# Reading a nanobody interface, change by change

The starting design is a nanobody (VHH) modelled against the helices and loops of a DUF2384 domain-containing protein from Spirosomataceae.

Target sequence: MTTQIIDVLGGQKAFKQPVDSFLSFIEITEKGFPIAVAQRVQKQLELSNKLFSQIMNLSESTFQRRIKNQSTLSAGESEKVVDLSRIIAKGLDVFENESDFRTWLNSPVLALGNKKPIDLLSYSIGREEIMNVLFRIEHGIFS

Starting nanobody: QVQLQESGGGLVQPGGSLRLSCAASGTTFRLFIMGWYRQAPGKERELVASIKRSGKTKYAESVEGRFTISRDNVKNTLYLQMNSLKPEDTAMYYCRDIATESWGQGTQVTVSS

Structure prediction before any mutation:
């Protein structure tokens, strides 16, 4: 899981220090990720600036200013990016390809009250429940 | 959201065959992972077979070699060909969109002399 998360974030070269253990991953998360890491995750999920800003709990203007200035994310913002990268990593395990996973993110899911997973990404509980659904899909095929 | 409707159940003698169909409707879905489940009286609902959009399949050990799951991605229809039926296969059979966790209404299969 940690290696898959790092790959989603852009690989080892996306960070200025080695990220080779859960402790080093916690350390870099606390220092804050480069904004480019967040942009990579945003692009992979095909999220608008508006929706991604909502997920990050930022105004859209603040997010755009962070991009212009090449700012470092806060620890809290970096943890949300980690949550999104965990969801991407598991989604790519469950679905046959990235396109199918993204289409699923935009599809109503009964276990989520017929809401689209993409609309629940702004909430910590929502991200947790999306992960639970992905695990159930994986195990429900043959557990 | 997807709507699922099963058909093709019925009464059949041991050794016989049935073909179940499941029509999927809904304007927004590509049916990424589909499956057939069954529930015998007094038992838990169990997975019989699953199929991904690519056609990759998996089967429960109890039905492997006798049952074949297939799908028509143009018609959005899922099939279960059931051969060499046994009394133990008697159950309500359900179609499921596994990726959205949606269920059909079920179709009864009864294998009896």
């Amino acid at each position: 899981m940690t290696t898959q998360i790092i790959d989603v974030l852009g690989g080892q070269k996306a960070f200025k220090q080695p990220v080779d253990s859960f402790l080093s991953f916690i350390e870099i998360t606390e220092k804050g990720f480069p904004i480019a890491v967040a942009q990579r995750v945003q692009k992979q999920l095909e999220l608008s600036n508006k929706l991604f800003s909502q997920i990050m709990n930022l105004s859209e203007s603040t997010f755009q200013r962070r991009i212009k200035n090449q700012s470092t994310l806060s620890a809290g913002e970096s943890e949300k990016v980690v949550d999104l990268s965990r969801i991407i990593a598991k989604g790519l395990d469950v679905f046959e390809n990235e396109s199918d996973f993204r289409t699923w993110l935009n599809s109503p899911v009964l276990a989520l009250g017929n809401k689209k997973p993409i609309d629940l990404l702004s909430y910590s509980i929502g991200r947790e429940e999306i992960m639970n659904v992905l695990f159930r899909i994986e195990h429900g095929i043959f557990s | 959201q997807v709507q699922l409707q099963e058909s093709g159940g019925g009464l059949v003698q041991p050794g016989g065959s049935l073909r179940l169909s499941c029509a999927a409707s809904g304007t927004t879905f590509r049916l990424f992972i589909m499956g057939w489940y069954r529930q015998a009286p007094g038992k838990e609902r169990e997975l019989v077979a699953s199929i991904k959009r690519s056609g990759k399949t998996k089967y429960a050990e109890s039905v492997e070699g006798r049952f074949t799951i297939s799908r028509d991605n143009v018609k959005n229809t899922l099939y279960l060909q059931m051969n060499s039926l046994k009394p133990e296969d008697t159950a309500m059979y359900y179609c499921r969109d596994i990726a959205t966790e949606s269920w059909g209404q079920g179709t009864q299969v009864t294998v009896s002399s």

Numbering is sequential along each chain, not by an antibody scheme. In CDR1, binder Phe32 rests against target Phe95, Asp100, Thr103 and Trp104. CDR2 meets the target's acidic Glu96 and Asp100, CDR3 reaches its Leu110, Arg136 and Ile137, and the framework lies against its Gly140 to Phe142.

All structures and binding effects here are computed, not measured. Each candidate alters the template, the best design so far, and its change carries forward only if it becomes the new template.

## Arg53Glu

What does reversing this CDR2 charge do?

Result: Predicted affinity holds about level. Binder Arg53 forms a salt bridge with target Asp100, whereas glutamate puts a like charge beside it. Binder Arg30 takes over the bridge, which may compensate.

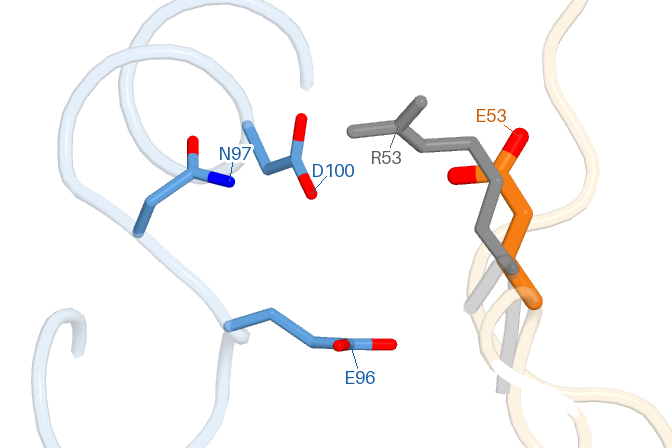
Arg53Glu, with the old side chain gray, the new one orange, and target Glu96, Asn97 and Asp100 blue. Each close-up shows one of several predicted models, with close polar atoms joined by dashes; a bond that most other predictions lack is treated as absent in the text.

## Tyr59Gln

Does trading a CDR2 ring for an amide matter?

Result: Predicted binding is essentially unchanged. Neither residue touches the target consistently. Elsewhere, framework contacts with target Gly140 and Ile141 disappear at no evident cost.

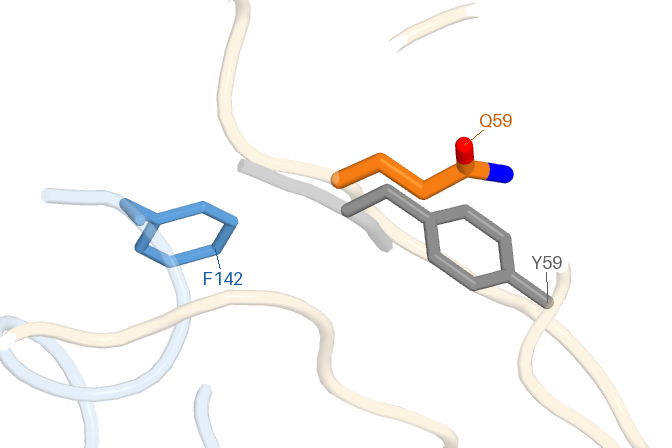
Tyr59Gln, shown with target Phe142.

## Ser50Asn

What comes of a longer polar side chain here in CDR2?

Result: The modelled interface is comparable to the template's. Serine only grazes target Ile141, while asparagine rests against it and hydrogen-bonds to the target's Phe142 backbone. Added contacts need not add predicted affinity.

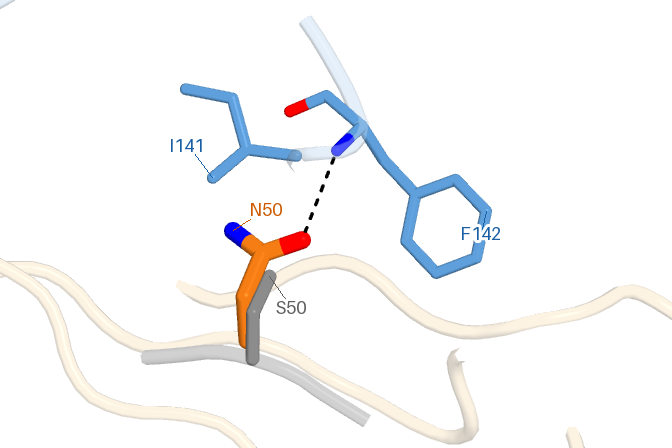
Ser50Asn beside target Ile141 and Phe142.

## Arg53Asp

How does the shorter acid fare at binder position 53?

Result: This change is predicted to weaken binding. The candidate cannot be placed reliably, so its contacts offer no explanation. Since glutamate is tolerated, losing arginine is unlikely to be the whole cause; aspartate may be less able to turn its charge away from target Asp100.

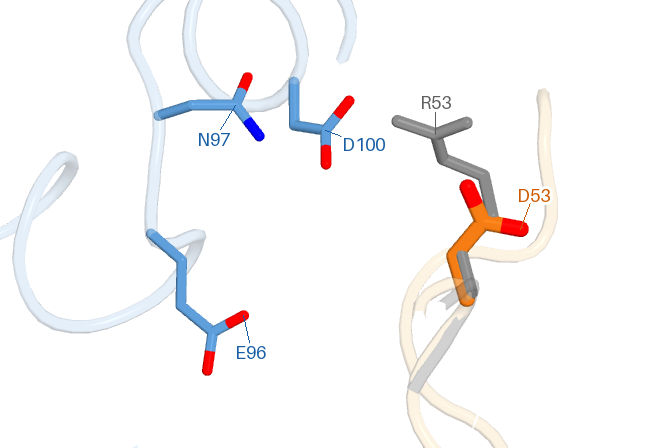
Arg53Asp with target Glu96, Asn97 and Asp100.

## Phe29Tyr

What if this CDR1 ring gains a hydroxyl?

Result: Predicted affinity stays much the same. Tyrosine reaches target Thr103, where phenylalanine has no consistent partner, but the contact brings no clear benefit.

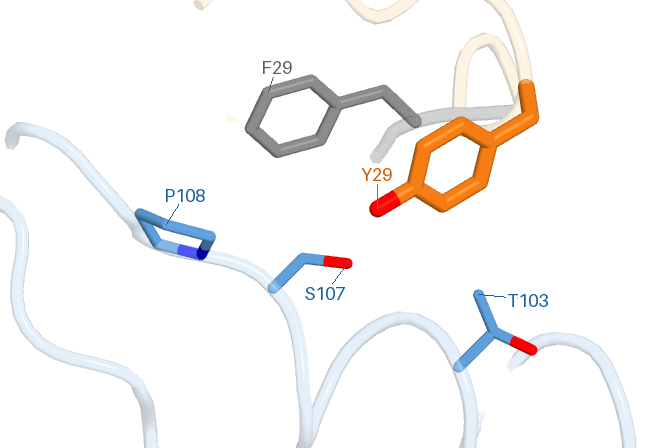
Phe29Tyr with target Thr103, Ser107 and Pro108.

## Ile98Val

Does trimming a carbon from this CDR3 residue make a difference?

Result: The modelled interface neither improves nor deteriorates appreciably. Both branched, nonpolar side chains lean on target Ile137, so the extra carbon appears dispensable.

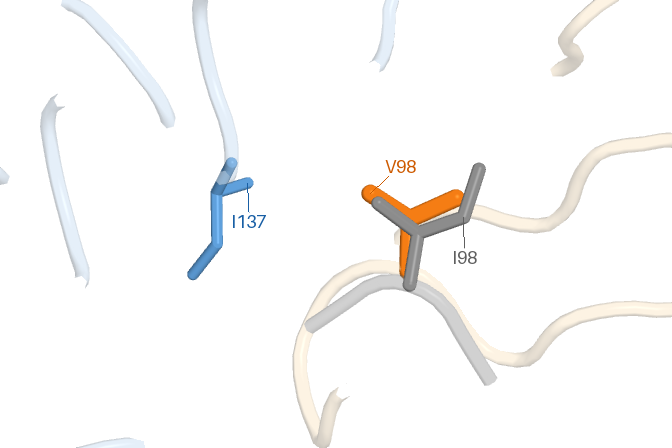
Ile98Val beside target Ile137.

## Thr100Arg

How does a long, positive side chain suit this CDR3 position?

Result: Predicted affinity increases, and this candidate becomes the template. Arginine keeps threonine's backbone hydrogen bond with target Leu110, and also lies against target Ser107 and hydrogen-bonds to it.

Meanwhile, binder Arg30 gains a hydrogen bond to target Ser99 and a salt bridge with target Asp100, while binder Lys58 leaves target Phe142. The benefit may therefore be partly indirect.

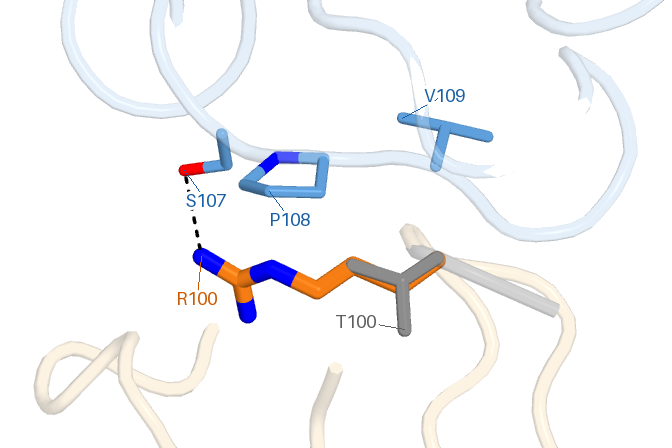
Thr100Arg with target Ser107, Pro108 and Val109.

## Ser54Val

What happens when a CDR2 hydroxyl gives way to a nonpolar branch?

Result: The modelled interface deteriorates. Serine hydrogen-bonds to target Glu96 through both side chain and backbone, whereas valine makes no lasting contact. Binder Arg53 also loses its backbone bond to that glutamate. Binder Lys52 gains a salt bridge to it, apparently too little to compensate.

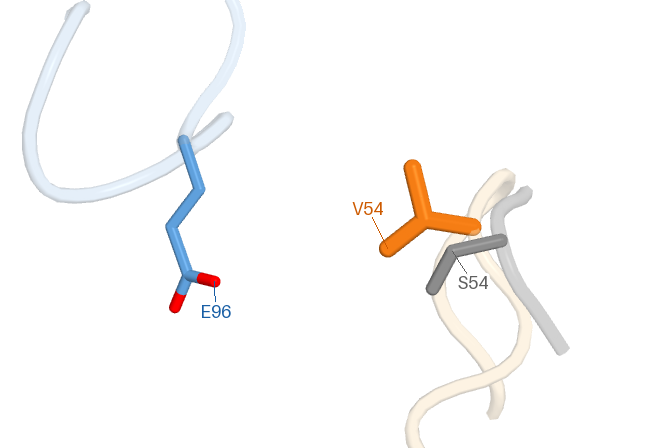
Ser54Val beside target Glu96.

## Arg100Tyr

How does an aromatic ring compare with the new CDR3 arginine?

Result: Predicted binding is about equal, so arginine stays. Tyrosine also touches and hydrogen-bonds to target Ser107, and adds contacts with target Trp104 and Val109. The backbone bond to target Leu110 goes, as do binder Arg30's new bonds, so gains and losses may cancel.

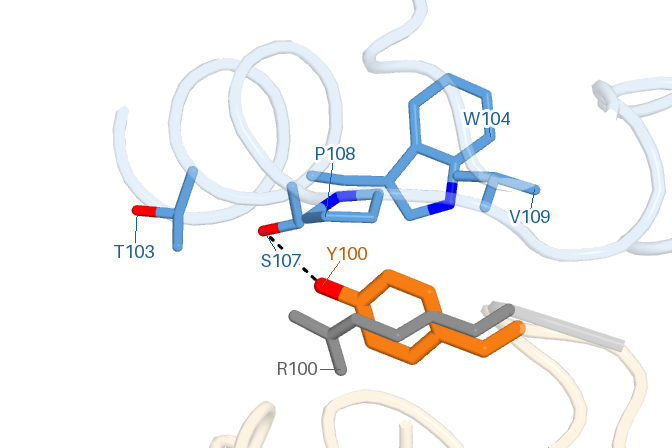
Arg100Tyr with target Trp104, Ser107 and Val109.

## Glu101Gln

What follows from neutralizing this CDR3 acid?

Result: Predicted affinity hardly moves. The salt bridge with target Arg136 disappears, while glutamine meets target Ala111 and binder Ser102 meets target Leu110. The bridge seems to offer little net advantage.

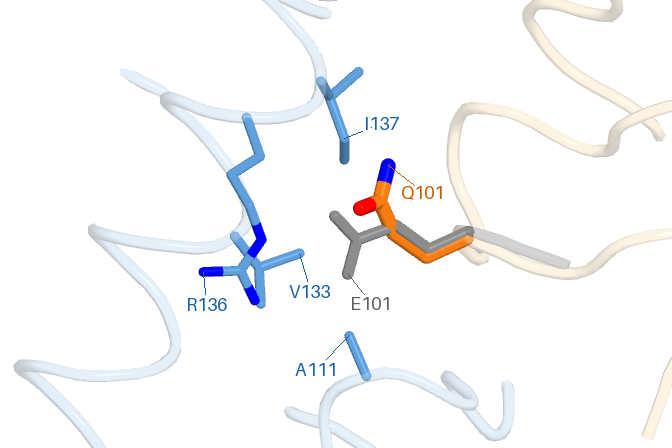
Glu101Gln with target Ala111, Val133, Arg136 and Ile137.

## Phe32Leu

How does a smaller nonpolar side chain serve at this CDR1 contact?

Result: Leucine is predicted to strengthen binding and joins Arg100 in the template. Like phenylalanine, it touches target Phe95, Asp100, Thr103 and Trp104.

Binder Phe29 now reaches target Asn106 and Ser107, and binder Ile33 reaches target Phe95, although binder Arg53 loses its backbone bond to target Glu96. Less bulk may let CDR1 settle closer.

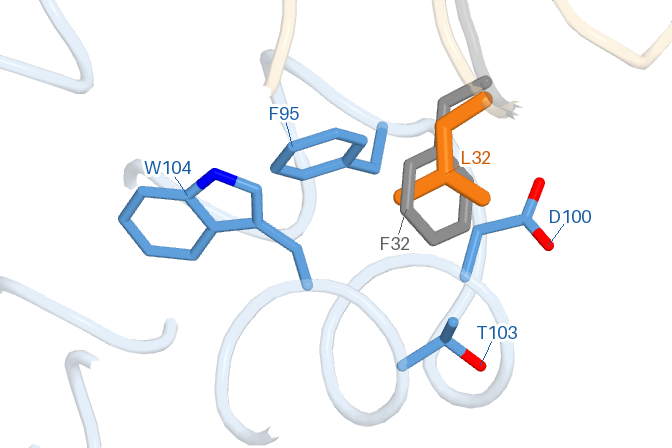
Phe32Leu among target Phe95, Asp100, Thr103 and Trp104.

## Leu32Asn

What about a polar residue of similar size in the same place?

Result: Predicted affinity decreases sharply, so leucine stays. Of leucine's partners, asparagine keeps only target Phe95, and binder Phe29 parts from target Asn106. An amide is costly to remove from water and probably suits this partly aromatic patch poorly.

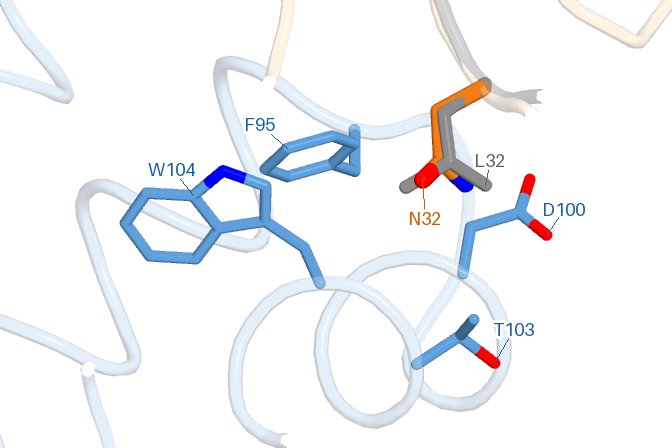
Leu32Asn with target Phe95, Asp100, Thr103 and Trp104.

## Glu101Gly

What if this CDR3 side chain is removed altogether?

Result: The modelled interface improves greatly, and glycine enters the template. It gives up the salt bridge with target Arg136 and merely brushes target Leu110.

Elsewhere, binder Ile33 gains target Val94, and framework Tyr37 and Arg45 close on target Phe142. Binder Leu32, Leu47 and Lys58 lose contact with target Thr103, Ile141 and Phe142, respectively. Glycine's small size or flexible backbone may let the nanobody seat differently.

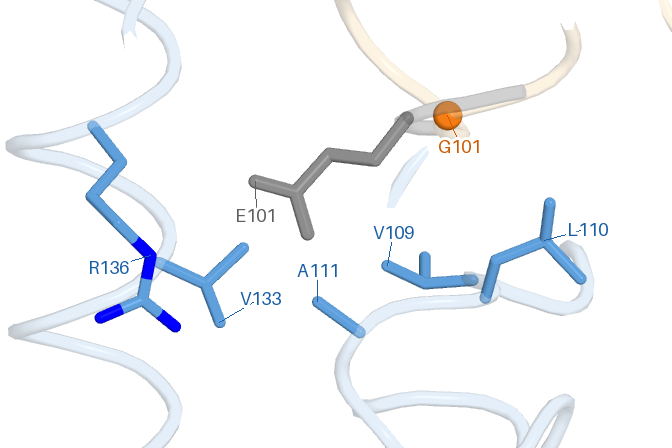
Glu101Gly with target Leu110, Ala111 and Arg136.

## Lys52Asn

How does a short amide compare with this CDR2 lysine?

Result: The change is predicted to impair binding severely. In the template, lysine lies along target Glu96 and hydrogen-bonds to the target's Val94 backbone. The candidate has no dependable modelled arrangement, so a need for lysine's reach or charge is only an inference.

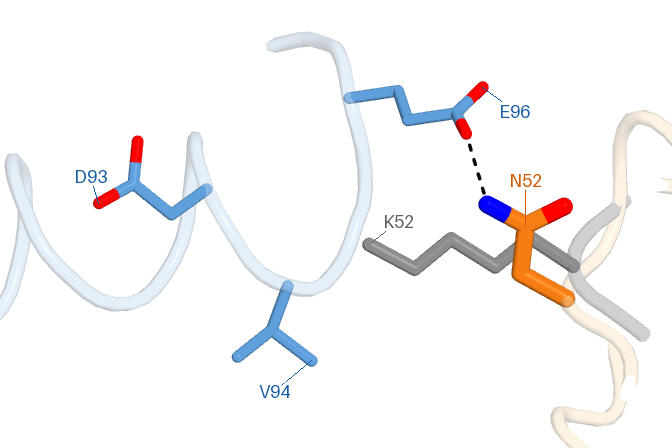
Lys52Asn with target Asp93, Val94 and Glu96.

## Gly101Leu

What does nonpolar bulk do in place of the CDR3 glycine?

Result: Predicted affinity decreases steeply. Leucine touches target Ala111, Arg136 and Ile137, but binder Tyr37 and Arg45 lose target Phe142, and binder Lys52 loses its bond to target Val94. Despite some new contacts elsewhere, bulk here seems to undo the seating that glycine allows.

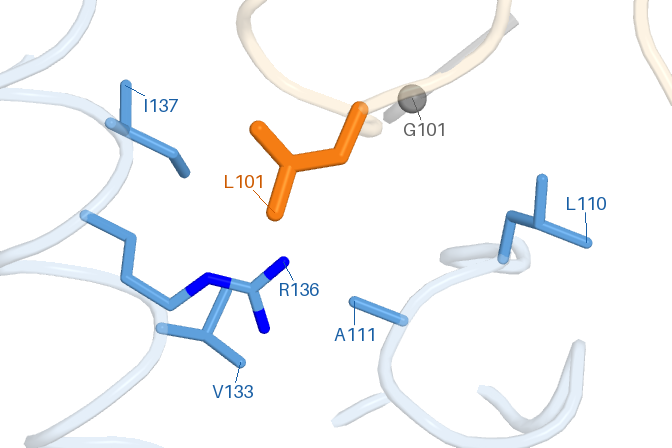
Gly101Leu with target Ala111, Arg136 and Ile137.

## Phe32Leu + Thr100Arg + Glu101Gly

The best design carries these three changes and is predicted to bind far more strongly than the starting nanobody, with a confidently modelled interface.

Final sequence: QVQLQESGGGLVQPGGSLRLSCAASGTTFRLLIMGWYRQAPGKERELVASIKRSGKTKYAESVEGRFTISRDNVKNTLYLQMNSLKPEDTAMYYCRDIARGSWGQGTQVTVSS

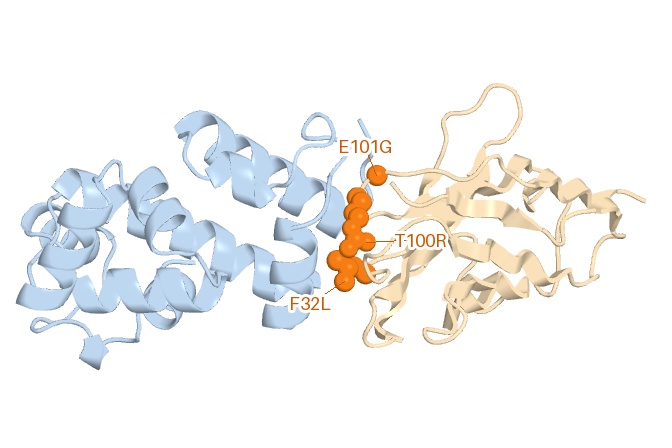
The whole final complex, with the target pale blue, the binder pale orange and Phe32Leu + Thr100Arg + Glu101Gly as orange spheres.

The predictions favor a nonpolar residue at binder position 32, with leucine the best tried, against target Phe95 and Trp104. In CDR3, they favor isoleucine or valine at 98 against target Ile137, and a large hydrogen-bonding side chain at 100, arginine or tyrosine, reaching target Ser107. Glycine is preferred at binder 101, where it accompanies a broader framework hold on target Phe142. In CDR2, they favor keeping the long, positive Lys52 and the small, polar Ser54 beside target Glu96.

On the binder, the predictions argue against asparagine at 32 or 52, aspartate at 53, valine at 54 and leucine at 101.